# Side-chain swaps in a minibinder against a Paenibacillus athensensis thioesterase

The binder covers a stretch of β-strands on the *Paenibacillus athensensis* thioesterase, together with neighbouring loops and the edge of a helix. This surface mixes aliphatic and charged side chains, and the 63-residue minibinder meets it with two helices and their connecting loop. All structures and binding effects described here are computed, not measured.

Target sequence: MEEDREQARQAQLQQLVQAAKGTFWDYLGCELIRLEDRRVVVGLTAGRHHLNLIGLVNGGVLSSLLDNAMGIIVMLARPGEKVVTTNLNVQFVAPLYEGPLIVTAELLHQSRKMMTTLGRVTDGEGRLGTLGSGSFRVI

Starting binder sequence: SLFELMQKYDLDNLSPKQLDKIDRLAIKFIVAQKKKGGKDYTEEDFEEELEEVVNDSDLADDQ

Structure prediction before any mutation:
């Protein structure tokens, strides 16, 4: 049944989030919100340490959010395998500010060793600020 | 955790509008937990609003 696979995936995800404690995921302040079959939703409350010198959310923070969220959905697609980012393309479409951020990452395609993702970061009102794509490889 | 709290609800059959609102409620809750330890928006408040979204027949029609 697909329900049994979904329950196992969600249990695996909880184990991954536990393993993320003390890592960059945790230091950055990421919090898991929701999981779908090929999509994950992650939250971040952007504080002062997340801002650049002109008061916008730092581009490196946004890139890191995308990479972390994409990494989760890719790892869940390849249980028992190690995967690494090989490319991350990020477009900063509109400014994002201190406060709520919602990160969505989706697995679009996978081959034997490569996975391709899309992701986006919005504010708490759903306004798009950042759009990205990622490529990941099994090692 | 928030993810574990949300697992109490059946999210699989929700419309895109319900899911969008749930995600925005979730980030509102996360923000509130970092402010004043959640005094302004408690876990009970969040669960009440979440249940309202899950059971909203107008949002379920995805209009």
């Amino acid at each position: 049944m697909e329900e049994d696979r979904e329950q196992a995936r969600q249990a695996q995800l909880q184990q991954l989030v536990q393993a993320a404690k003390g890592t960059f995921w945790d230091y950055l302040g990421c919090e898991l919100i929701r999981l779908e079959d090929r999509r994950v939703v992650v939250g971040l409350t952007a504080g002062r340490h997340h801002l650049n010198l002109i008061g916008l959310v730092n581009g490196g923070v946004l890139s890191s959010l995308l990479d972390n969220a994409m990494g989760i959905i890719v790892m869940l697609a390849r249980p028992g395998e190690k995967v690494v980012t090989t490319n991350l393309n990020v477009q900063f479409v509109a400014p994002l500010y201190e406060g709520p951020l919602i990160v969505t990452a989706e697995l679009l395609h996978q081959s034997r060793k490569m996975m391709t993702t899309l992701g986006r970061v919005t504010d708490g009102e759903g306004r798009l600020g950042t759009l990205g794509s990622g490529s990941f490889r099994v090692i | 955790s928030l993810f574990e709290l949300m697992q109490k609800y059946d999210l699989d059959n929700l419309s895109p509008k319900q899911l969008d609102k749930i995600d925005r409620l979730a980030i509102k809750f996360i923000v509130a937990q970092k402010k004043k330890g959640g005094k302004d928006y408690t876990e009970e408040d969040f669960e009440e609003e979440l249940e309202e979204v899950v059971n909203d027949s107008d949002l379920a029609d995805d209009q």

Each trial makes swaps in the reference, the best binder so far, which is initially the starting design.

## Trial 1: p.Glu4Arg + p.Ile30Met

The pair p.Glu4Arg + p.Ile30Met renders the binder neither more nor less potent in predicted binding. In the first helix, Arg4 grazes target Gln14, where glutamate had no steady partner. In the second, Met30 keeps isoleucine's packing against target Glu31 and Ile33 and adds Gly43. A flexible hydrophobic chain seems acceptable here, but the reference stands.

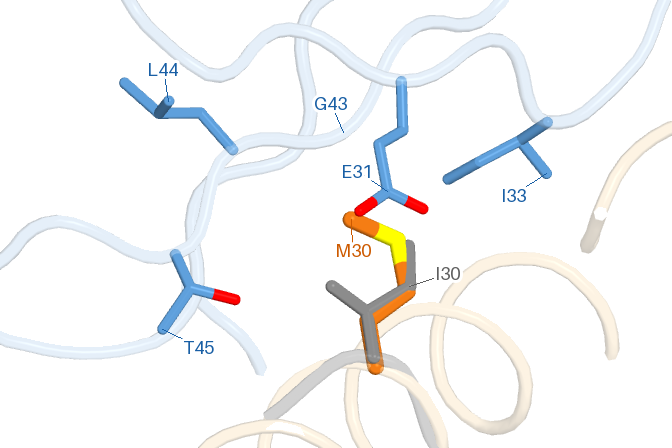
The p.Ile30Met swap beside target Glu31, Ile33 and Gly43, with the old side chain gray, the new one orange and target residues blue. Here and below, any dashes link polar atoms that lie close in one sampled model; the text goes by what most predictions agree on, which may be fewer bonds.

## Trial 2: p.Gln7Tyr + p.Asp23Asn

The p.Gln7Tyr + p.Asp23Asn variant is predicted to bind far more weakly than the reference, and cannot be placed reliably. In the reference, Gln7 hydrogen-bonds to target Gln10, and Asp23 forms a salt bridge with target Arg34. Asparagine keeps aspartate's shape without its charge, a plausible cost, although the bulky tyrosine may contribute.

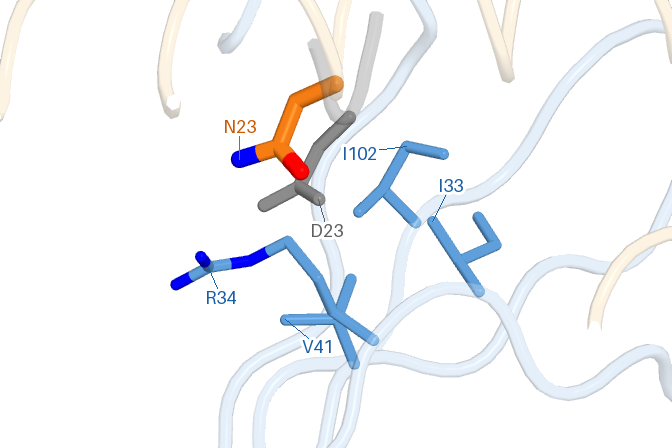
The p.Asp23Asn swap near target Arg34, Val41 and Ile102.

## Trial 3: p.Glu4Pro + p.Ala26Pro + p.Ile30Thr + p.Val31Leu

With p.Glu4Pro + p.Ala26Pro + p.Ile30Thr + p.Val31Leu, the computed outcome is a steep decline in binding. The reference's Ala26 and Ile30 rest on target Ile33, and its Val31 on target Thr45 and Pro100; the variant's contacts are uncertain. Prolines may distort both helices, and threonine offers less hydrophobic surface, but these effects are inseparable.

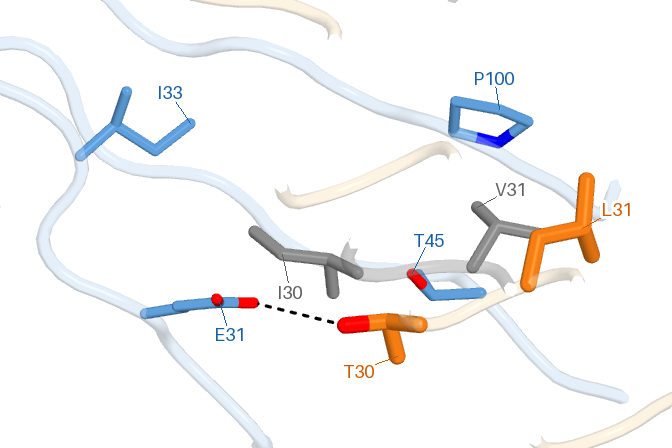
The p.Ile30Thr + p.Val31Leu swaps facing target Glu31, Ile33, Thr45 and Pro100.

## Trial 4: p.Leu2Ile + p.Phe3Leu + p.Glu4Asp + p.Ile27Thr

The set p.Leu2Ile + p.Phe3Leu + p.Glu4Asp + p.Ile27Thr leaves predicted potency about level. Ile2 settles against target Ile33, which leucine only brushed. Leu3 retains target Leu13, Leu32 and Arg34 but loses Leu35, while Thr27 retains target Pro100 and Ile102 but loses Gly43. Position 4 remains unengaged. Small gains and losses may cancel, and nothing is retained.

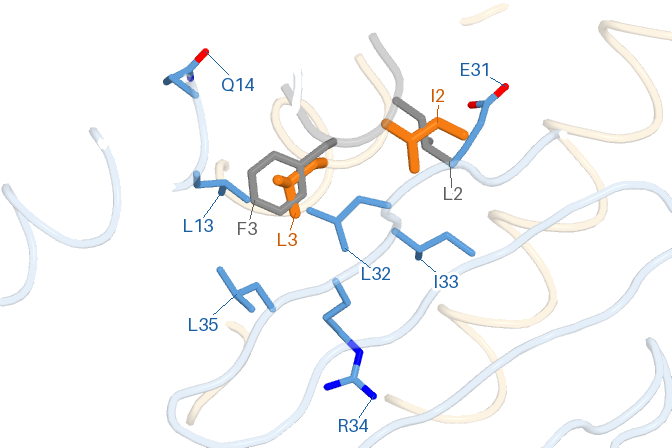
The p.Phe3Leu + p.Leu2Ile swaps near target Leu13, Leu32, Ile33 and Leu35.

## Trial 5: p.Arg24Glu

The p.Arg24Glu variant is expected to be a weaker binder than the reference. Arg24, in the second helix, lies against target Glu125. No dependable pose emerges for the variant, but placing a carboxylate beside this acidic loop residue probably causes repulsion.

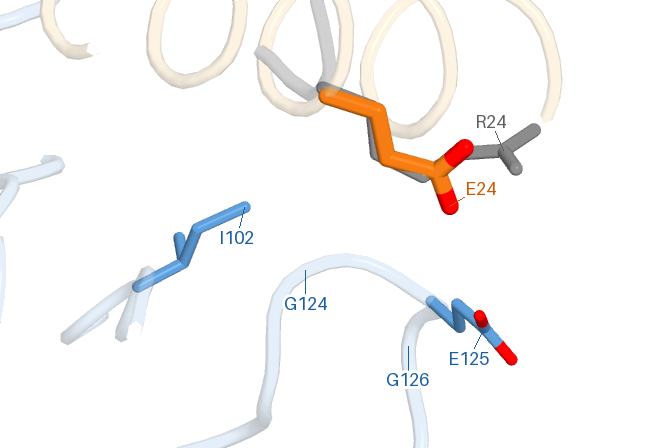
The p.Arg24Glu swap beside target Ile102, Gly124 and Glu125.

## Trial 6: p.Ala26Gly

Introducing p.Ala26Gly brings essentially no change in modelled binding. Alanine's methyl group touches target Ile33, whereas glycine makes no steady contact. That small hydrophobic contact appears dispensable, though the reference keeps alanine.

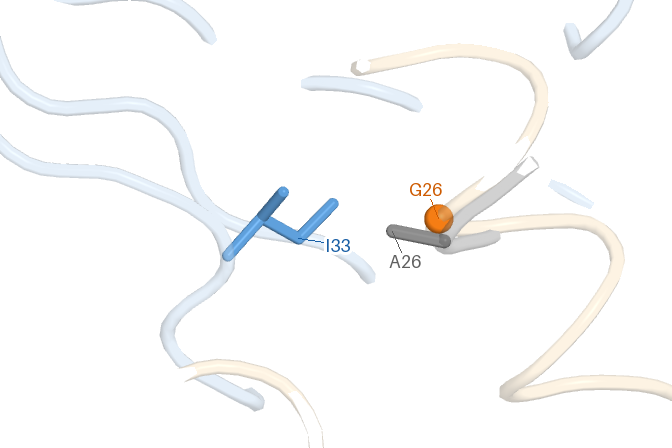
The p.Ala26Gly swap opposite target Ile33.

## Trial 7: p.Leu19Ile

The swap p.Leu19Ile renders the binder less potent in the prediction. Leu19, early in the second helix, leans on target Arg34; the variant's placement is unresolved. Isoleucine is similarly hydrophobic but branches nearer the backbone, which may suit the helix or this contact less well.

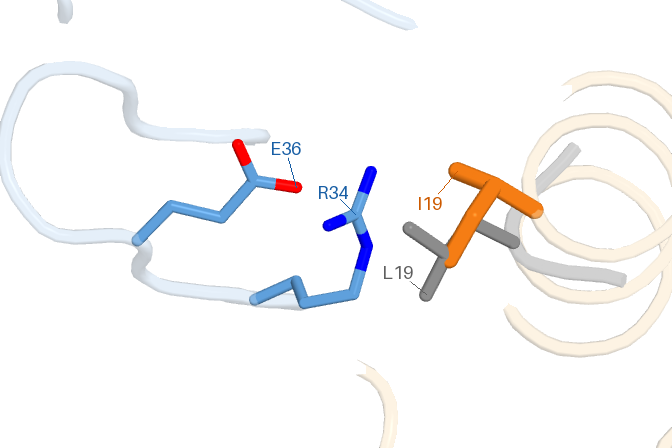
The p.Leu19Ile swap near target Arg34 and Glu36.

## Trial 8: p.Leu2Pro + p.Phe3Trp + p.Met6Gln + p.Arg24Tyr

The p.Leu2Pro + p.Phe3Trp + p.Met6Gln + p.Arg24Tyr variant is computed to bind more weakly, with no trustworthy pose. Phe3 normally sits among target Leu13, Leu32, Arg34 and Leu35, where tryptophan may be too large. Glutamine adds polarity where Met6 meets target Ile33, tyrosine removes the positive charge beside target Glu125, and proline replaces the lightly engaged Leu2. Any could contribute.

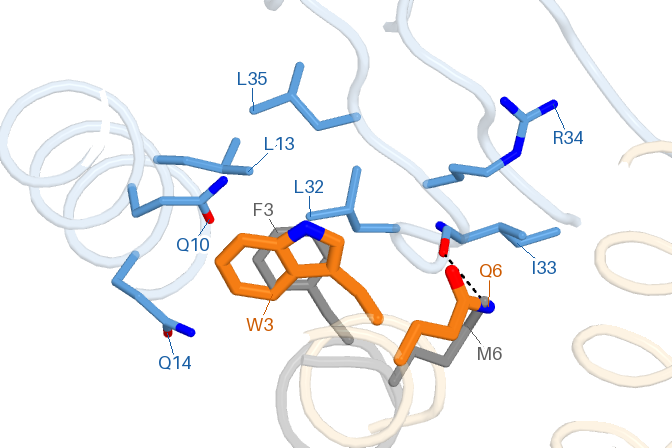
The p.Phe3Trp + p.Met6Gln swaps near target Leu13, Leu32, Ile33 and Leu35.

## Trial 9: p.Leu19Glu + p.Asp23Thr

After p.Leu19Glu + p.Asp23Thr, predicted binding declines sharply. Both original residues contact target Arg34, and the new arrangement is undetermined. Threonine cannot reproduce the salt bridge, and Glu19 evidently does not compensate, perhaps because target Glu36 is nearby.

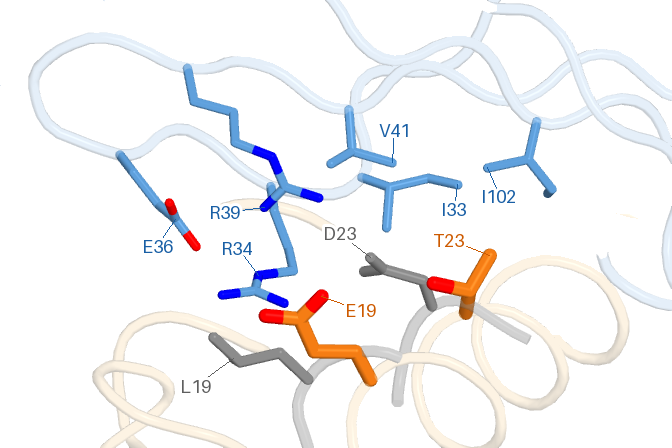
The p.Leu19Glu + p.Asp23Thr swaps around target Arg34, Glu36 and Arg39.

## Trial 10: p.Asp23Glu + p.Phe29Leu

The pair p.Asp23Glu + p.Phe29Leu makes the binder much less potent as modelled, leaving its position in doubt. Glutamate preserves the charge that pairs with target Arg34 but is longer, so the bridge may require aspartate's geometry. Alternatively, Phe29, which has no steady target contact, may support the binder's fold.

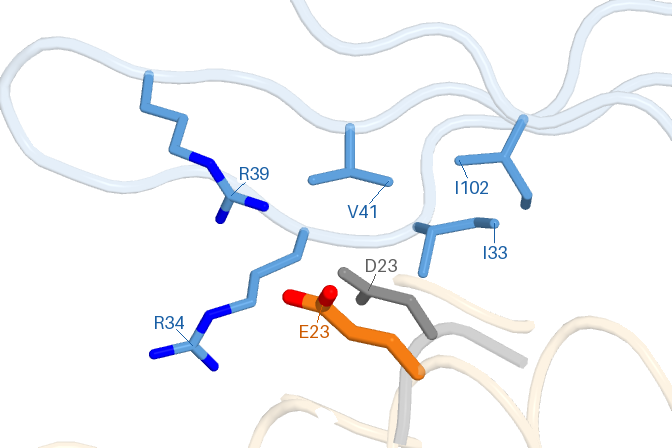
The p.Asp23Glu swap near target Arg34, Val41 and Ile102.

## Trial 11: p.Gln7Arg + p.Leu11Ile + p.Leu19Ile + p.Arg24Leu

The p.Gln7Arg + p.Leu11Ile + p.Leu19Ile + p.Arg24Leu variant is a far weaker predicted binder and finds no convincing placement. It alters both leucines flanking target Arg34, including Leu11 in the connecting loop, and the partners of target Gln10 and Glu125. Since p.Leu19Ile is unfavourable alone, the other swaps probably deepen that loss.

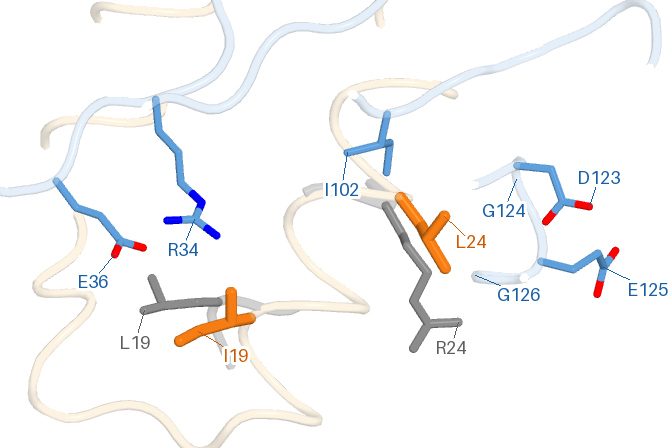
The p.Arg24Leu + p.Leu19Ile swaps near target Arg34, Glu36 and Glu125.

## Trial 12: p.Gln7Met + p.Asp23Asn

The binder receives p.Gln7Met + p.Asp23Asn, and the computed outcome is a large decline, without a reliable structure. Methionine is ill suited to hydrogen-bonding with target Gln10, and asparagine cannot form a salt bridge with target Arg34. The resemblance to trial 2 implicates the shared p.Asp23Asn, although both variants also lose Gln7.

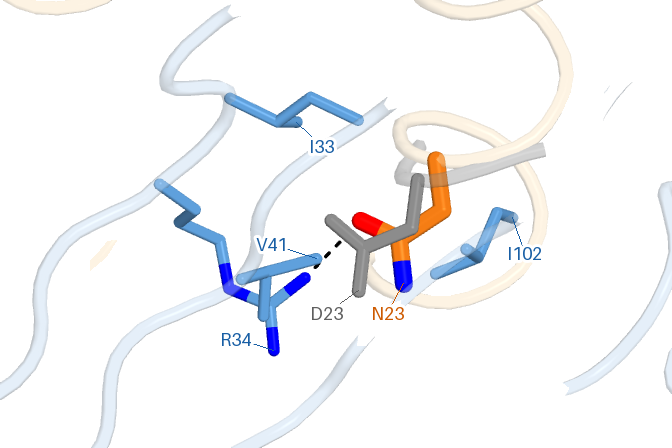
The p.Asp23Asn swap with target Ile33, Arg34, Val41 and Ile102.

## Trial 13: p.Leu19Lys + p.Phe29Tyr

The pair p.Leu19Lys + p.Phe29Tyr renders the binder more potent in predicted binding. Lysine's unbranched chain preserves leucine's packing on target Arg34, and its amine forms a salt bridge with target Glu36, apparently offsetting the nearby arginine's like charge. Tyr29, like phenylalanine, has no steady target partner. Lys19 is the likelier cause, though not isolated. Both swaps enter the reference.

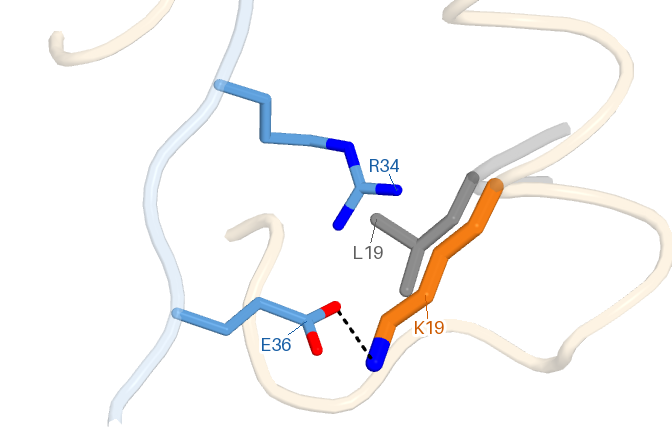
The p.Leu19Lys swap beside target Arg34 and Glu36.

## Trial 14: p.Leu2Val

The p.Leu2Val variant is predicted to be a stronger binder than the updated reference. Leu2 only skims target Ile33, whereas Val2 packs against it, suggesting that a compact hydrophobic group fits this end of the first helix. Isoleucine makes the same contact in trial 4, where other swaps may mask a benefit. Val2 is carried forward.

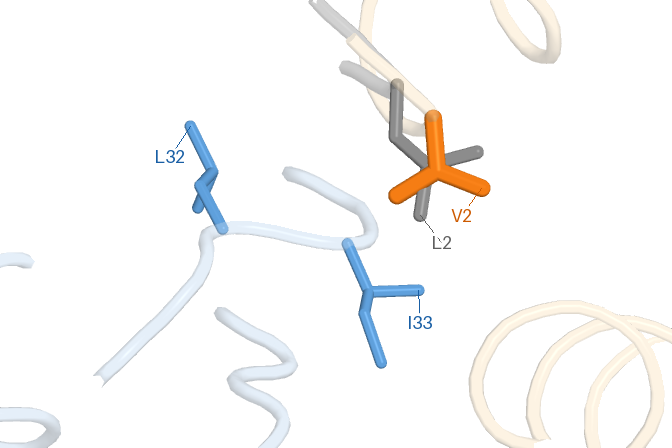
The p.Leu2Val swap next to target Leu32 and Ile33.

## Trial 15: p.Ile27Ala + p.Gln33Arg

With p.Ile27Ala + p.Gln33Arg, modelled binding shows little change. Ala27 keeps target Ile102 but gives up Gly43 and Pro100. Arg33, unlike the unengaged glutamine, forms a salt bridge with target Glu31, replacing the one from binder Lys34. Binder Lys28 gains a bridge to target Glu125, while Val2 loses its packing. These exchanges seem to balance, and the reference is unchanged.

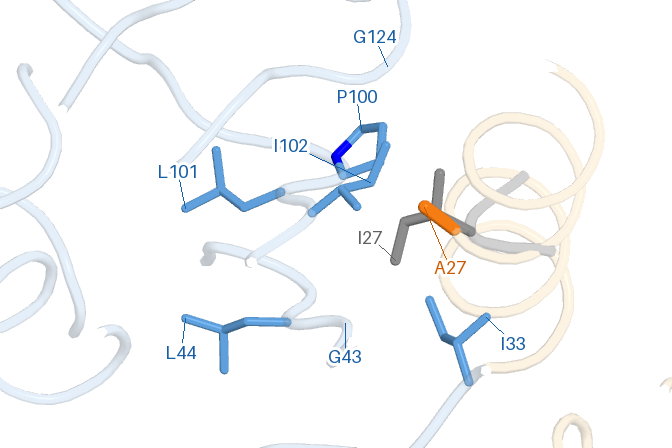
The p.Ile27Ala swap near target Gly43, Pro100 and Ile102.

## Trial 16: p.Lys19Tyr + p.Ala26Arg + p.Ile30Val + p.Lys34Leu

The set p.Lys19Tyr + p.Ala26Arg + p.Ile30Val + p.Lys34Leu greatly lowers predicted potency, and the pose becomes uncertain. It removes the lysines that pair with target Glu36 and Glu31. Facing target Ile33, it also puts a long charged chain at position 26 and shortens position 30. Lost charge pairing and poorer packing are both plausible causes.

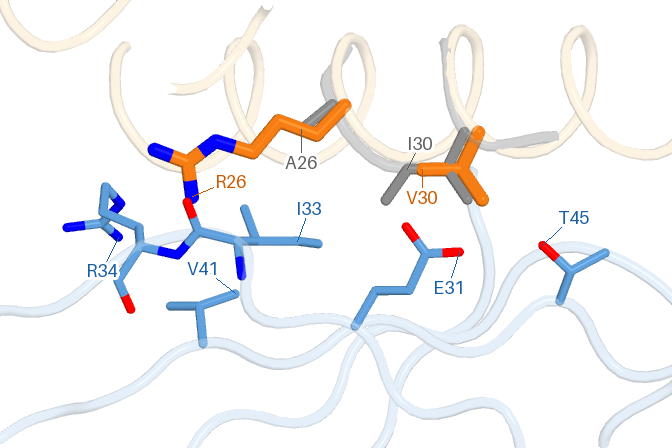
The p.Ile30Val + p.Ala26Arg swaps, laid onto the earlier design's pose, near target Glu31, Ile33 and Arg34.

## Trial 17: p.Met6Val + p.Ile27Ala + p.Val31His + p.Gln33Arg

The p.Met6Val + p.Ile27Ala + p.Val31His + p.Gln33Arg variant is computed to bind more strongly than the reference. Val6 packs on target Arg34, where methionine met Ile33, and His31 keeps valine's contacts with target Thr45 and Pro100. Ala27 again retains only target Ile102, and Arg33 takes over the bridge to target Glu31. Binder Asp23 now also reaches target Ile102, and Ile30 adds target Gly43 and Leu44, perhaps reflecting closer seating of the second helix. Comparison with trial 15 points to Val6, His31 or both, possibly acting with the other swaps. All four are kept.

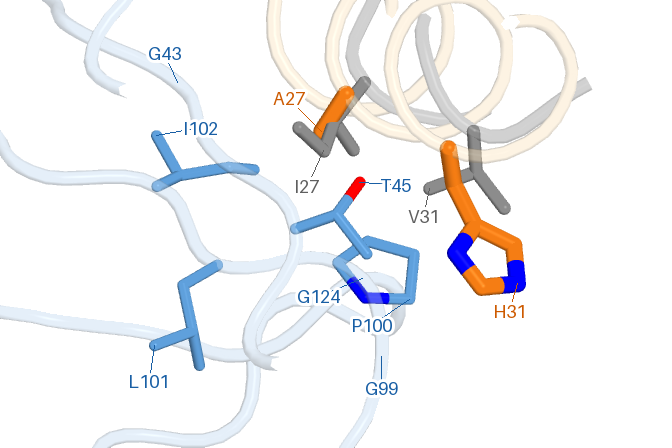
The p.Ile27Ala + p.Val31His swaps near target Thr45, Pro100 and Ile102.

## The resulting design

The best design combines the swaps of trials 13, 14 and 17. It is predicted to bind far better than the starting binder, with a confidently modelled interface.

Final binder sequence: SVFELVQKYDLDNLSPKQKDKIDRLAAKYIHARKKKGGKDYTEEDFEEELEEVVNDSDLADDQ

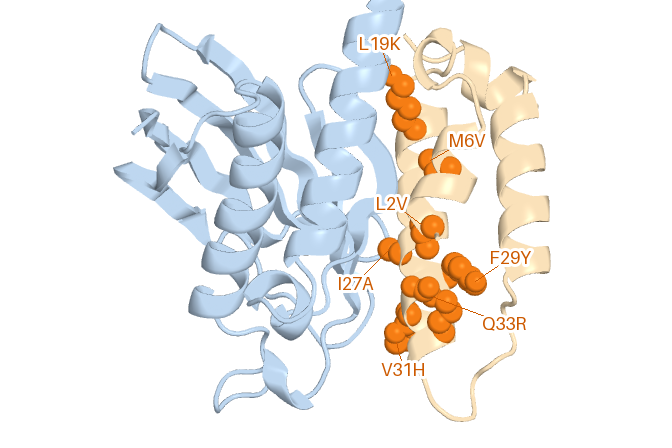
The whole final complex, with the target pale blue, the binder pale orange and side chains differing from the start as orange spheres.

## What the predictions favour on this surface

Target Ile33 and Arg34 form the centre of the site. The predictions favour hydrophobic cover for Ile33 from binder Val2 and Ile30, and for the stem of Arg34 from Phe3, Val6 and Leu11. Phe3 also reaches target Leu13, Leu32 and Leu35. Aspartate appears preferred at binder position 23, paired with Arg34: every variant replacing it fares far worse, although each carries another swap.

Around this centre, the models favour long, positive side chains facing the target's acids: binder Lys19 at Glu36, Arg24 at Glu125, and Arg33 or Lys34 at Glu31. Binder positions 26 and 27 tolerate small residues, and histidine at 31 fits against target Thr45 and Pro100.

The clearest things to avoid are glutamate at binder position 24 and isoleucine at 19, each predicted to weaken binding alone. Helix prolines, tryptophan at 3 and replacement of Gln7 also warrant caution, though that evidence comes only from combined swaps.